The binder covers a helical surface of the Camelina sativa 14-3-3-like protein GF14 iota (isoform X1), where charged side chains lie beside hydrophobic ones. The binder is an antibody Fv. All structures and binding outcomes here come from computation, not measurement.

Target: MSSSGSDKERETFVYMTKLSEQAERYDEMVETMKKVARVNSELTVEERNRLSVGYKNVIRARRASWKIMSSIKQNEECKGNESNVKHIKGYRQKVEDELANICQDILKPH

Starting design: VH: QVQLQESGPGLVKPSETLSLTCAVSGYSINKPYLWGWIRQPPGKGLEWIGSIFDRGHAYYNPSLKSRVTISVDTSKNQFSLKLSSVTAADTAVYYCAGISLFIISIENWGQGTLVTVSS VL: QSVLTQPPSVSAAPGQKVTISCSGSSSNIGLLDVSWYQQLPGTAPKRLIYDINKRPSGIPDRFSGSKSGTSATLGITGLQTGDEADYYCGTDLNLLDWVFGGGTKLEIK

A model of the two together, with the target as the first chain:
């Protein structure tokens, strides 16, 4: 007859993960794959690979942002703009915190 | 500057556990950074063993994962390696390392310590 | 076995130049930054190049790096006998796994 509500919910999350991957919306891709894991703690090999691709891309985005902030910081230091340097350090710290959280998240069960 | 120093027994018997410690100075081990172990068998290349993040989450080389544990002692500003069930193939120079999360590079290397697996 | 492929050895005379290649794939070098490490005989490795082409403080500009497609290259000009060493490329893989090339021995003849 019909599958359980959690089976249909899981199928929807898997489909949305594929859409977000095609759209290159990797933060959403990772969050939706986590929802798949919550419905059922065992991911297929393909689903684990897809989650890995998602994490790989969100990490790269934070690393790219960090490099941009570091370059901007260097330019403002050369200009002697100490107030701007402090602002940039603060913003870079937010990016660093995001990366640290993503790295911790990779190793959580499911 | 961050400085890393390995310590531990230079000789380990087969089937026992290899245990090394890396003392970190010039940086708090609690701050966001990866602390890693890399080994080099005599005459061979470098092999990454694993890394640990500041809160105790570890990443391991899949080929070694079943035998490796990396841990942190924040009170001593140290991290450690345990490799179980060693054989002669585990004879190598072991390096501890500081690895940047933000730039793909190993920024700091310890001096290395030779561990020989022999009866 | 190494995911990143390097020639086992290269050789050149003092004063000449040499390049060392590091061949990977679209999922590593094609997507990731590459770093290079110099290991002098009997010593620990040290970082020579990071972020594909950047030099840490203290590394002379005769060391250079580049990347094209799935291949990275270390260039060394004005070769000196003190450059005789093993050279490794490295990168971070999925889930923050590290991988090294097999290493290239530079011989100065």
């Amino acid at each position: 007859m019909s599958s359980s509500g959690s089976d249909k919910e899981r199928e929807t999350f898997v489909y949305m993960t594929k859409l977000s991957e095609q759209a290159e919306r990797y933060d959403e891709m990772v969050e939706t794959m986590k929802k798949v894991a919550r419905v059922n703690s065992e991911l297929t090999v393909e689903e684990r690979n897809r989650l890995s691709v998602g994490y790989k891309n969100v990490i790269r985005a934070r690393r790219a942002s960090w490099k941009i902030m570091s370059s901007i910081k260097q330019n403002e230091e050369c200009k002697g703009n100490e107030s701007n340097v402090k602002h940039i350090k603060g913003y870079r710290q937010k990016v660093e915190d995001e990366l640290a959280n993503i790295c911790q998240d990779i190793l959580k069960p499911h | 500057q961050v400085q890393l120093q390995e310590s531990g027994p230079g000789l380990v018997k087969p089937s026992e556990t290899l245990s090394l410690t890396c003392a970190v100075s010039g940086y708090s081990i609690n701050k966001p950074y990866l602390w890693g172990w890399i080994r080099q068998p005599p005459g061979k290349g470098l092999e990454w063993i694993g890394s640990i993040f500041d809160r105790g989450h570890a990443y391991y080389n899949p080929s070694l994962k079943s035998r490796v544990t990396i841990s942190v002692d924040t009170s001593k500003n140290q991290f450690s390696l345990k490799l179980s069930s060693v054989t002669a193939a585990d004879t190598a120079v072991y390096y501890c390392a500081g690895i940047s999360l933000f730039i793909i590079s190993i920024e700091n290397w310890g001096q290395g310590t030779l561990v020989t697996v022999s009866s | 076995q190494s995911v990143l492929t390097q020639p086992p050895s290269v050789s050149a005379a003092p004063g000449q130049k040499v390049t060392i290649s590091c061949s990977g794939s679209s999922s590593n070098i094609g997507l990731l930054d590459v770093s290079w490490y110099q290991q002098l005989p009997g010593t620990a490795p040290k970082r020579l190049i990071y972020d594909i082409n950047k030099r840490p403080s203290g590394i002379p500009d005769r060391f250079s790096g580049s990347k094209s497609g799935t291949s990275a290259t270390l260039g060394i000009t004005g070769l000196q006998t003190g450059d005789e060493a093993d050279y490794y490329c490295g990168t971070d893989l999925n889930l923050l796994d590290w991988v090294f090339g097999g290493g290239t021995k530079l011989e100065i003849k």

Binder residues are marked heavy or light and numbered sequentially along each chain; unmarked residues are the target's.

## Round 1

Does heavy Ile103Ser/light Asp51Trp improve predicted binding? No, it is neither better nor worse than the start.

In CDR-H3, small, polar heavy Ser103 loses isoleucine's packing on Trp66. In CDR-L2, light Trp51 trades a salt bridge with Lys67 for packing on Trp66 and Lys67, which may offset the losses.

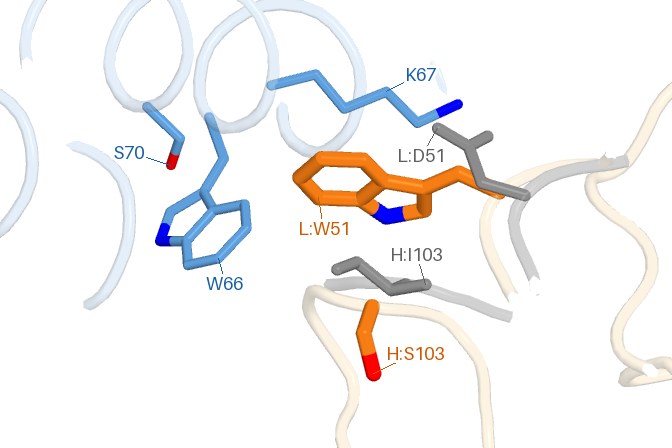
Light Asp51Trp/heavy Ile103Ser near Trp66, Lys67 and Ser70, with old side chains gray, new ones orange and target residues blue. Dashes in these pictures mark polar contacts in a single prediction; the text follows the consensus of the predictions, so the two can differ.

## Round 2

Does predicted binding survive heavy Arg55Leu/light Leu32Gly/light Asn94Ser? Yes, essentially intact, and the starting design remains the current lead.

Heavy 55 (CDR-H2) has no steady contact either way. Light Gly32 (CDR-L1) and its neighbor light Leu31 lose packing on Arg60, while light Ser94 (CDR-L3) only grazes Lys56, where asparagine packed. A new hydrogen bond from heavy Asp54 to Gln104 may compensate.

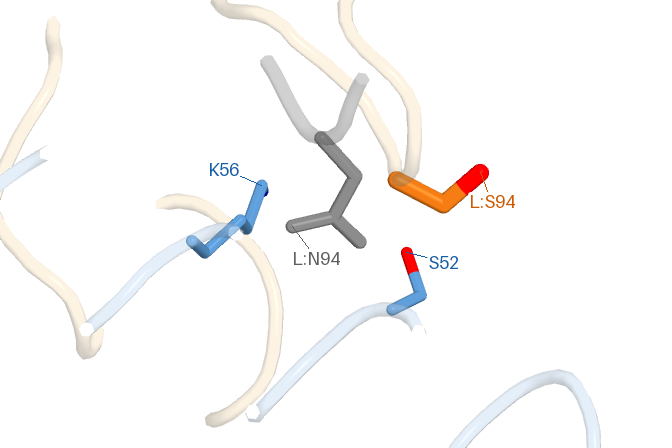
Light Asn94Ser beside Ser52 and Lys56.

## Round 3

After heavy Phe53Tyr, how well is the antibody expected to bind? Probably better than before, so this becomes the current lead.

The CDR-H2 ring shifts its packing from Ala100 and Gln104 to Ala100 and Cys103. Tyrosine adds a hydroxyl, which in later models bonds to the Ala100 backbone and may explain the gain.

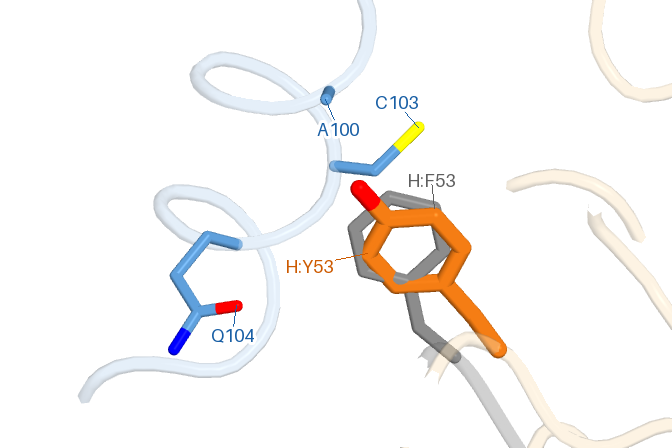
Heavy Phe53Tyr near Ala100, Cys103 and Gln104.

## Round 4

Is light Asp51Trp/Leu95Met a predicted improvement? No, a regression, and it is dropped.

In the current lead, light Asp51 pairs with Lys67 and light Leu95 (CDR-L3) brushes Ile106. The variant removes a negative charge and adds a more flexible side chain, but it cannot be placed reliably on the target, and neither replacement can be blamed alone.

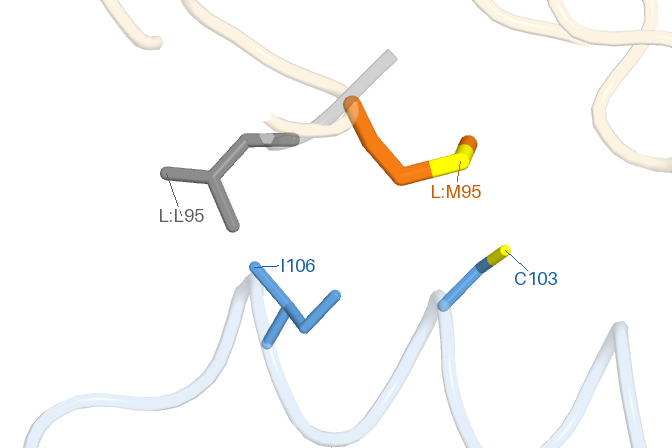
Light Leu95Met near Cys103 and Ile106.

## Round 5

Does modelled binding hold up under heavy Tyr59Leu/light Ser27Trp? No, it weakens, and the current lead stays.

Heavy Tyr59 (CDR-H2) packs on Leu107, and light Ser27 (CDR-L1) makes a backbone hydrogen bond to Lys56. Losing the first ring or adding bulk at the second site could disturb the fit, but the variant's placement is too uncertain to tell.

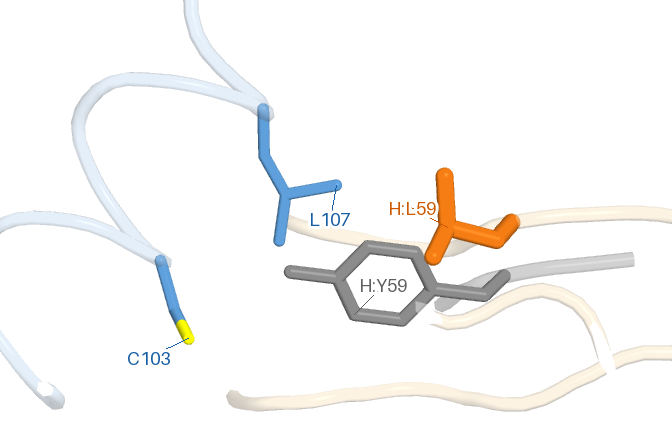
Heavy Tyr59Leu near Cys103 and Leu107.

## Round 6

With heavy Lys31Arg, how does predicted binding fare? Probably less well than before, so the variant is set aside.

Heavy Lys31 (CDR-H1) has no steady contact, and arginine keeps its charge. Yet the variant finds no dependable binding position, which the contacts do not explain.

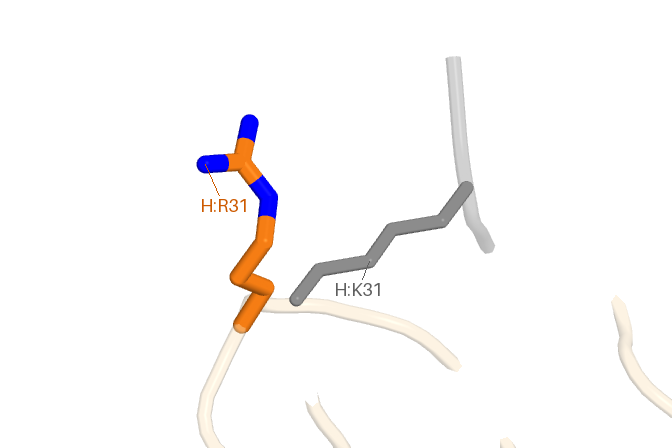
Heavy Lys31Arg laid onto the earlier design's pose, with no target residue close enough to draw.

## Round 7

Does heavy Lys31Arg/Ile104Gly improve computed binding? Yes, and both replacements enter the current lead.

Heavy Arg31 makes no steady contact, and heavy 104 (CDR-H3) only skims Arg63 before and after. Since the arginine alone fared worse, glycine appears to make the difference, perhaps by letting the loop relax.

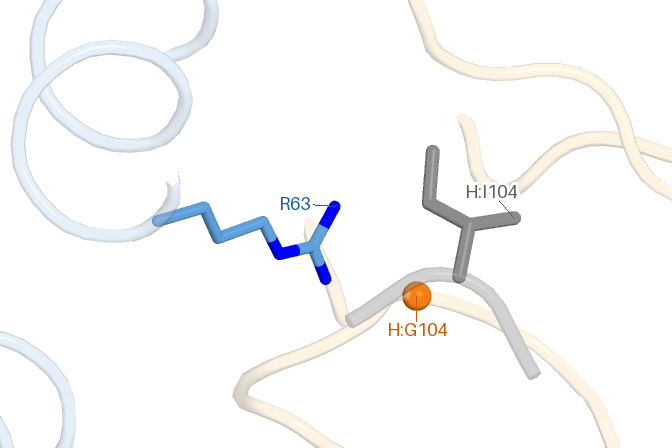
Heavy Ile104Gly beside Arg63.

## Round 8

Does predicted binding come through light Asp92Leu intact? No, it weakens sharply, and aspartate stays.

Light Asp92 (CDR-L3) forms a salt bridge with Arg63. Leucine is similar in size but uncharged and hardly reaches the arginine, while light Leu32 also loses packing on Lys56. The charge pair appears to anchor this region.

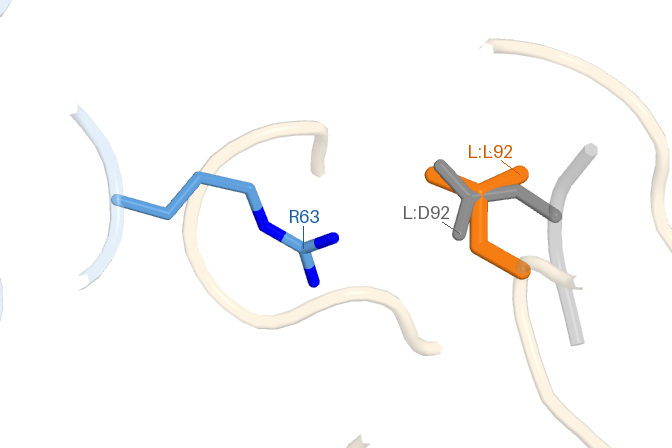
Light Asp92Leu beside Arg63.

## Round 9

After heavy Pro32Tyr/Leu34Ile, how well should the antibody bind? Probably better, according to the prediction, and both are carried forward.

Neither original CDR-H1 residue has a steady contact. Heavy Tyr32 now hydrogen-bonds to Gln93 and Asp97 and packs on Glu96 and Ala100, while heavy Ile34 grazes Cys103. Heavy Arg31 gains a salt bridge with Asp97 and a hydrogen bond to Asn101, and heavy Leu101 adds packing on Ala100. Engaging this polar patch plausibly explains the pair's gain.

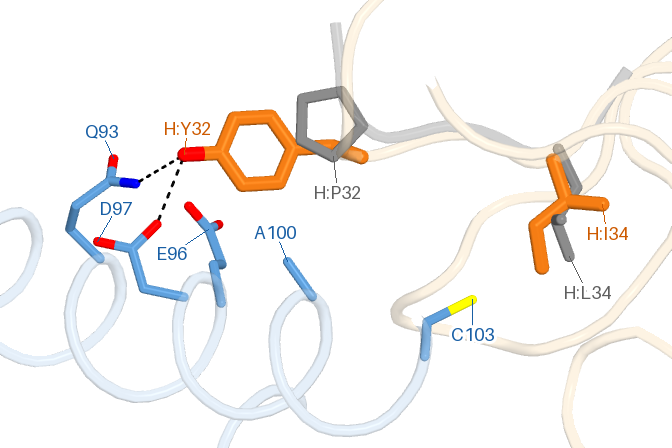
Heavy Pro32Tyr/Leu34Ile near Gln93, Glu96, Asp97, Ala100 and Cys103.

## Round 10

Is heavy Phe102Trp an improvement in modelled binding? No, a step backward, so phenylalanine stays.

At this CDR-H3 position, both rings pack on Trp66 and Glu96, but tryptophan loses Leu99. The larger ring may fit less well between the helices.

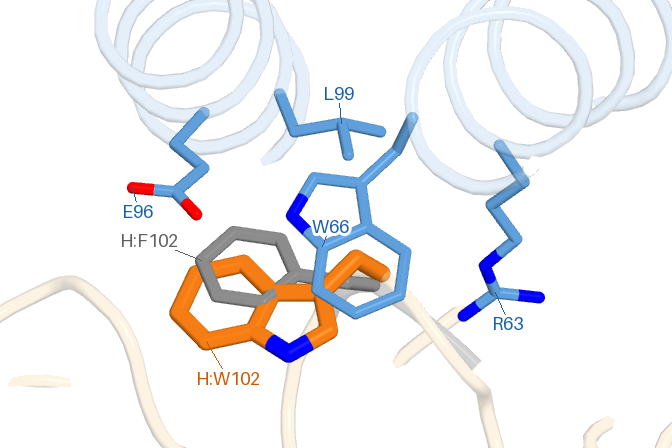
Heavy Phe102Trp among Arg63, Trp66, Glu96 and Leu99.

## Round 11

Does predicted binding withstand heavy Tyr53Ser/heavy Ile103Thr/light Leu96Val? Yes, and it improves, giving a new current lead.

Heavy Ser53 gives up tyrosine's bond to the Ala100 backbone and its packing on Cys103, and only brushes Gln104 and Leu107. Heavy Thr103 still packs on Trp66, and light Val96 (CDR-L3) keeps Leu107 but loses Cys103. Lost contacts cannot explain a gain, though the smaller side chains might together relieve crowding.

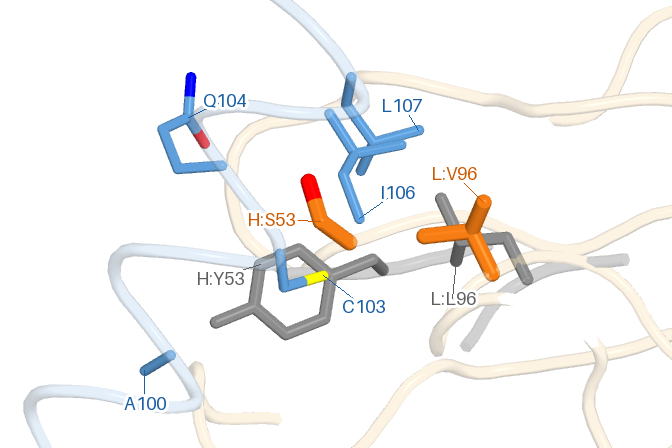
Heavy Tyr53Ser/light Leu96Val near Ala100, Cys103, Gln104 and Leu107.

## Round 12

After heavy Ser53Tyr/Thr103Ile, what is the predicted binding like? Probably weaker than before, and the current lead is kept.

Heavy Tyr53 regains its backbone bond to Ala100 and packs from there to Leu107, while heavy Ile103 packs on Trp66 as threonine does. Heavy Ile34 and light Leu31 also gain contacts, with Cys103 and Arg60 respectively. More contact need not mean a better fit.

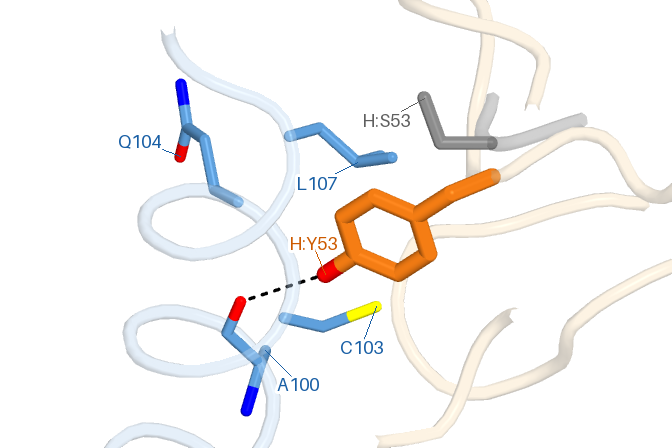
Heavy Ser53Tyr near Ala100, Cys103, Gln104 and Leu107.

## Round 13

Does light Leu31Tyr improve predicted binding? No, it stays about level, and leucine is retained.

In CDR-L1, leucine packs on Lys56, and tyrosine extends this to Asn57 and Arg60. Resting a ring on these flexible, polar side chains seems to add little.

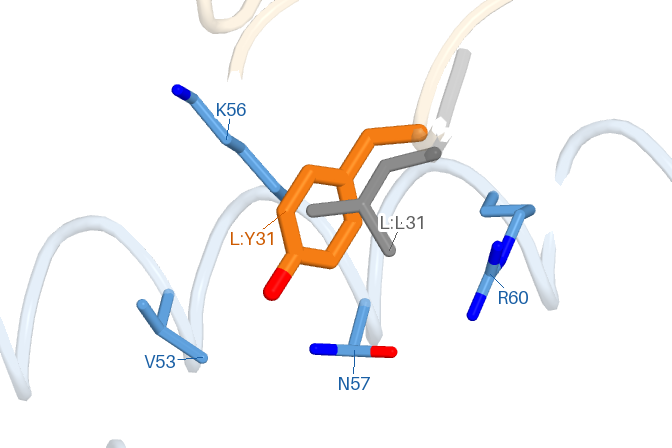
Light Leu31Tyr near Lys56, Asn57 and Arg60.

## Round 14

Does computed binding survive heavy Thr103Ile? Yes, much as it was, so the current lead stands.

Both branched side chains pack on Trp66, and light Asn94 picks up Ile106. This points to heavy Tyr53 as the likelier cost in round 12. Tyrosine beat phenylalanine earlier, but serine appears to suit the remodelled interface better.

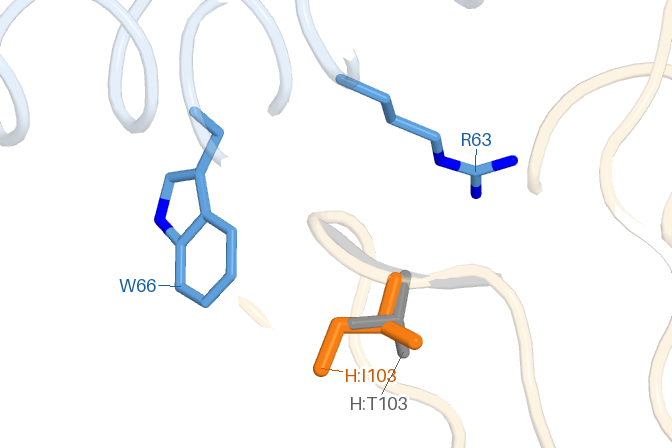
Heavy Thr103Ile beside Arg63 and Trp66.

## Round 15

With heavy Ser53Tyr/Phe102Trp, how well is the antibody predicted to bind? Probably far less well, and neither is kept.

Heavy Tyr53 packs on Cys103, Gln104 and Leu107, heavy Trp102 adds a backbone bond to Arg63, and heavy Tyr59 gains Ile106 and Leu107. However, heavy Arg31 loses packing on Ala100, and heavy Thr103 loses Trp66. The two bulkier residues may together shift the loops out of place.

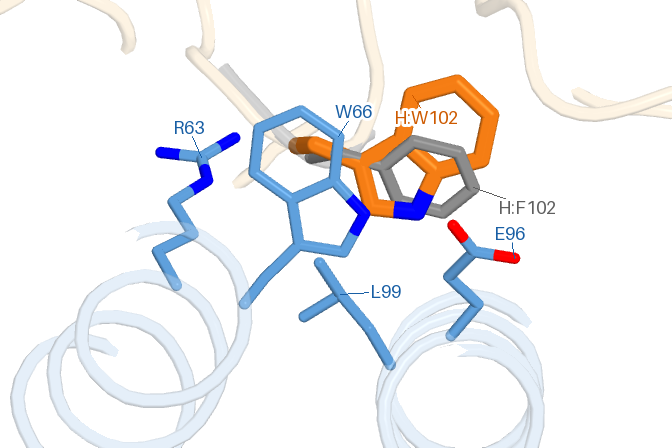
Heavy Phe102Trp near Arg63, Trp66, Glu96 and Leu99.

## What the target wants

The best design comes from round 11 and is predicted to bind far better than the start, with a confidently modelled interface. It carries heavy Lys31Arg/Pro32Tyr/Leu34Ile/Phe53Ser/Ile103Thr/Ile104Gly and light Leu96Val.

Final design: VH: QVQLQESGPGLVKPSETLSLTCAVSGYSINRYYIWGWIRQPPGKGLEWIGSISDRGHAYYNPSLKSRVTISVDTSKNQFSLKLSSVTAADTAVYYCAGISLFTGSIENWGQGTLVTVSS VL: QSVLTQPPSVSAAPGQKVTISCSGSSSNIGLLDVSWYQQLPGTAPKRLIYDINKRPSGIPDRFSGSKSGTSATLGITGLQTGDEADYYCGTDLNLVDWVFGGGTKLEIK

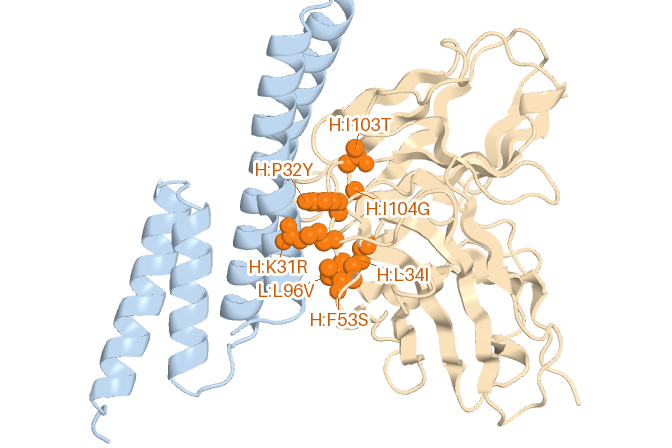
The final complex, with the target pale blue, the binder pale orange and side chains that differ from the start as orange spheres.

The predictions favor complementary charges: above all light Asp92 against Arg63, with light Asp33 and Asp51 at Lys67, and heavy Arg31 at Asp97. Beside that arginine, heavy Tyr32 supplies a ring and a hydroxyl for the patch from Gln93 to Ala100.

At Trp66, they favor phenylalanine at heavy 102, with threonine or isoleucine at heavy 103 and a flexible glycine following. Aliphatic heavy Leu101 and light Leu95 and Val96 cover the hydrophobic stretch from Leu99 to Leu107, with a small serine nearby at heavy 53.

They disfavor leucine in place of light Asp92, tryptophan at heavy 102 and, in the final setting, apparently tyrosine at heavy 53, even where the bulkier residue makes more contacts.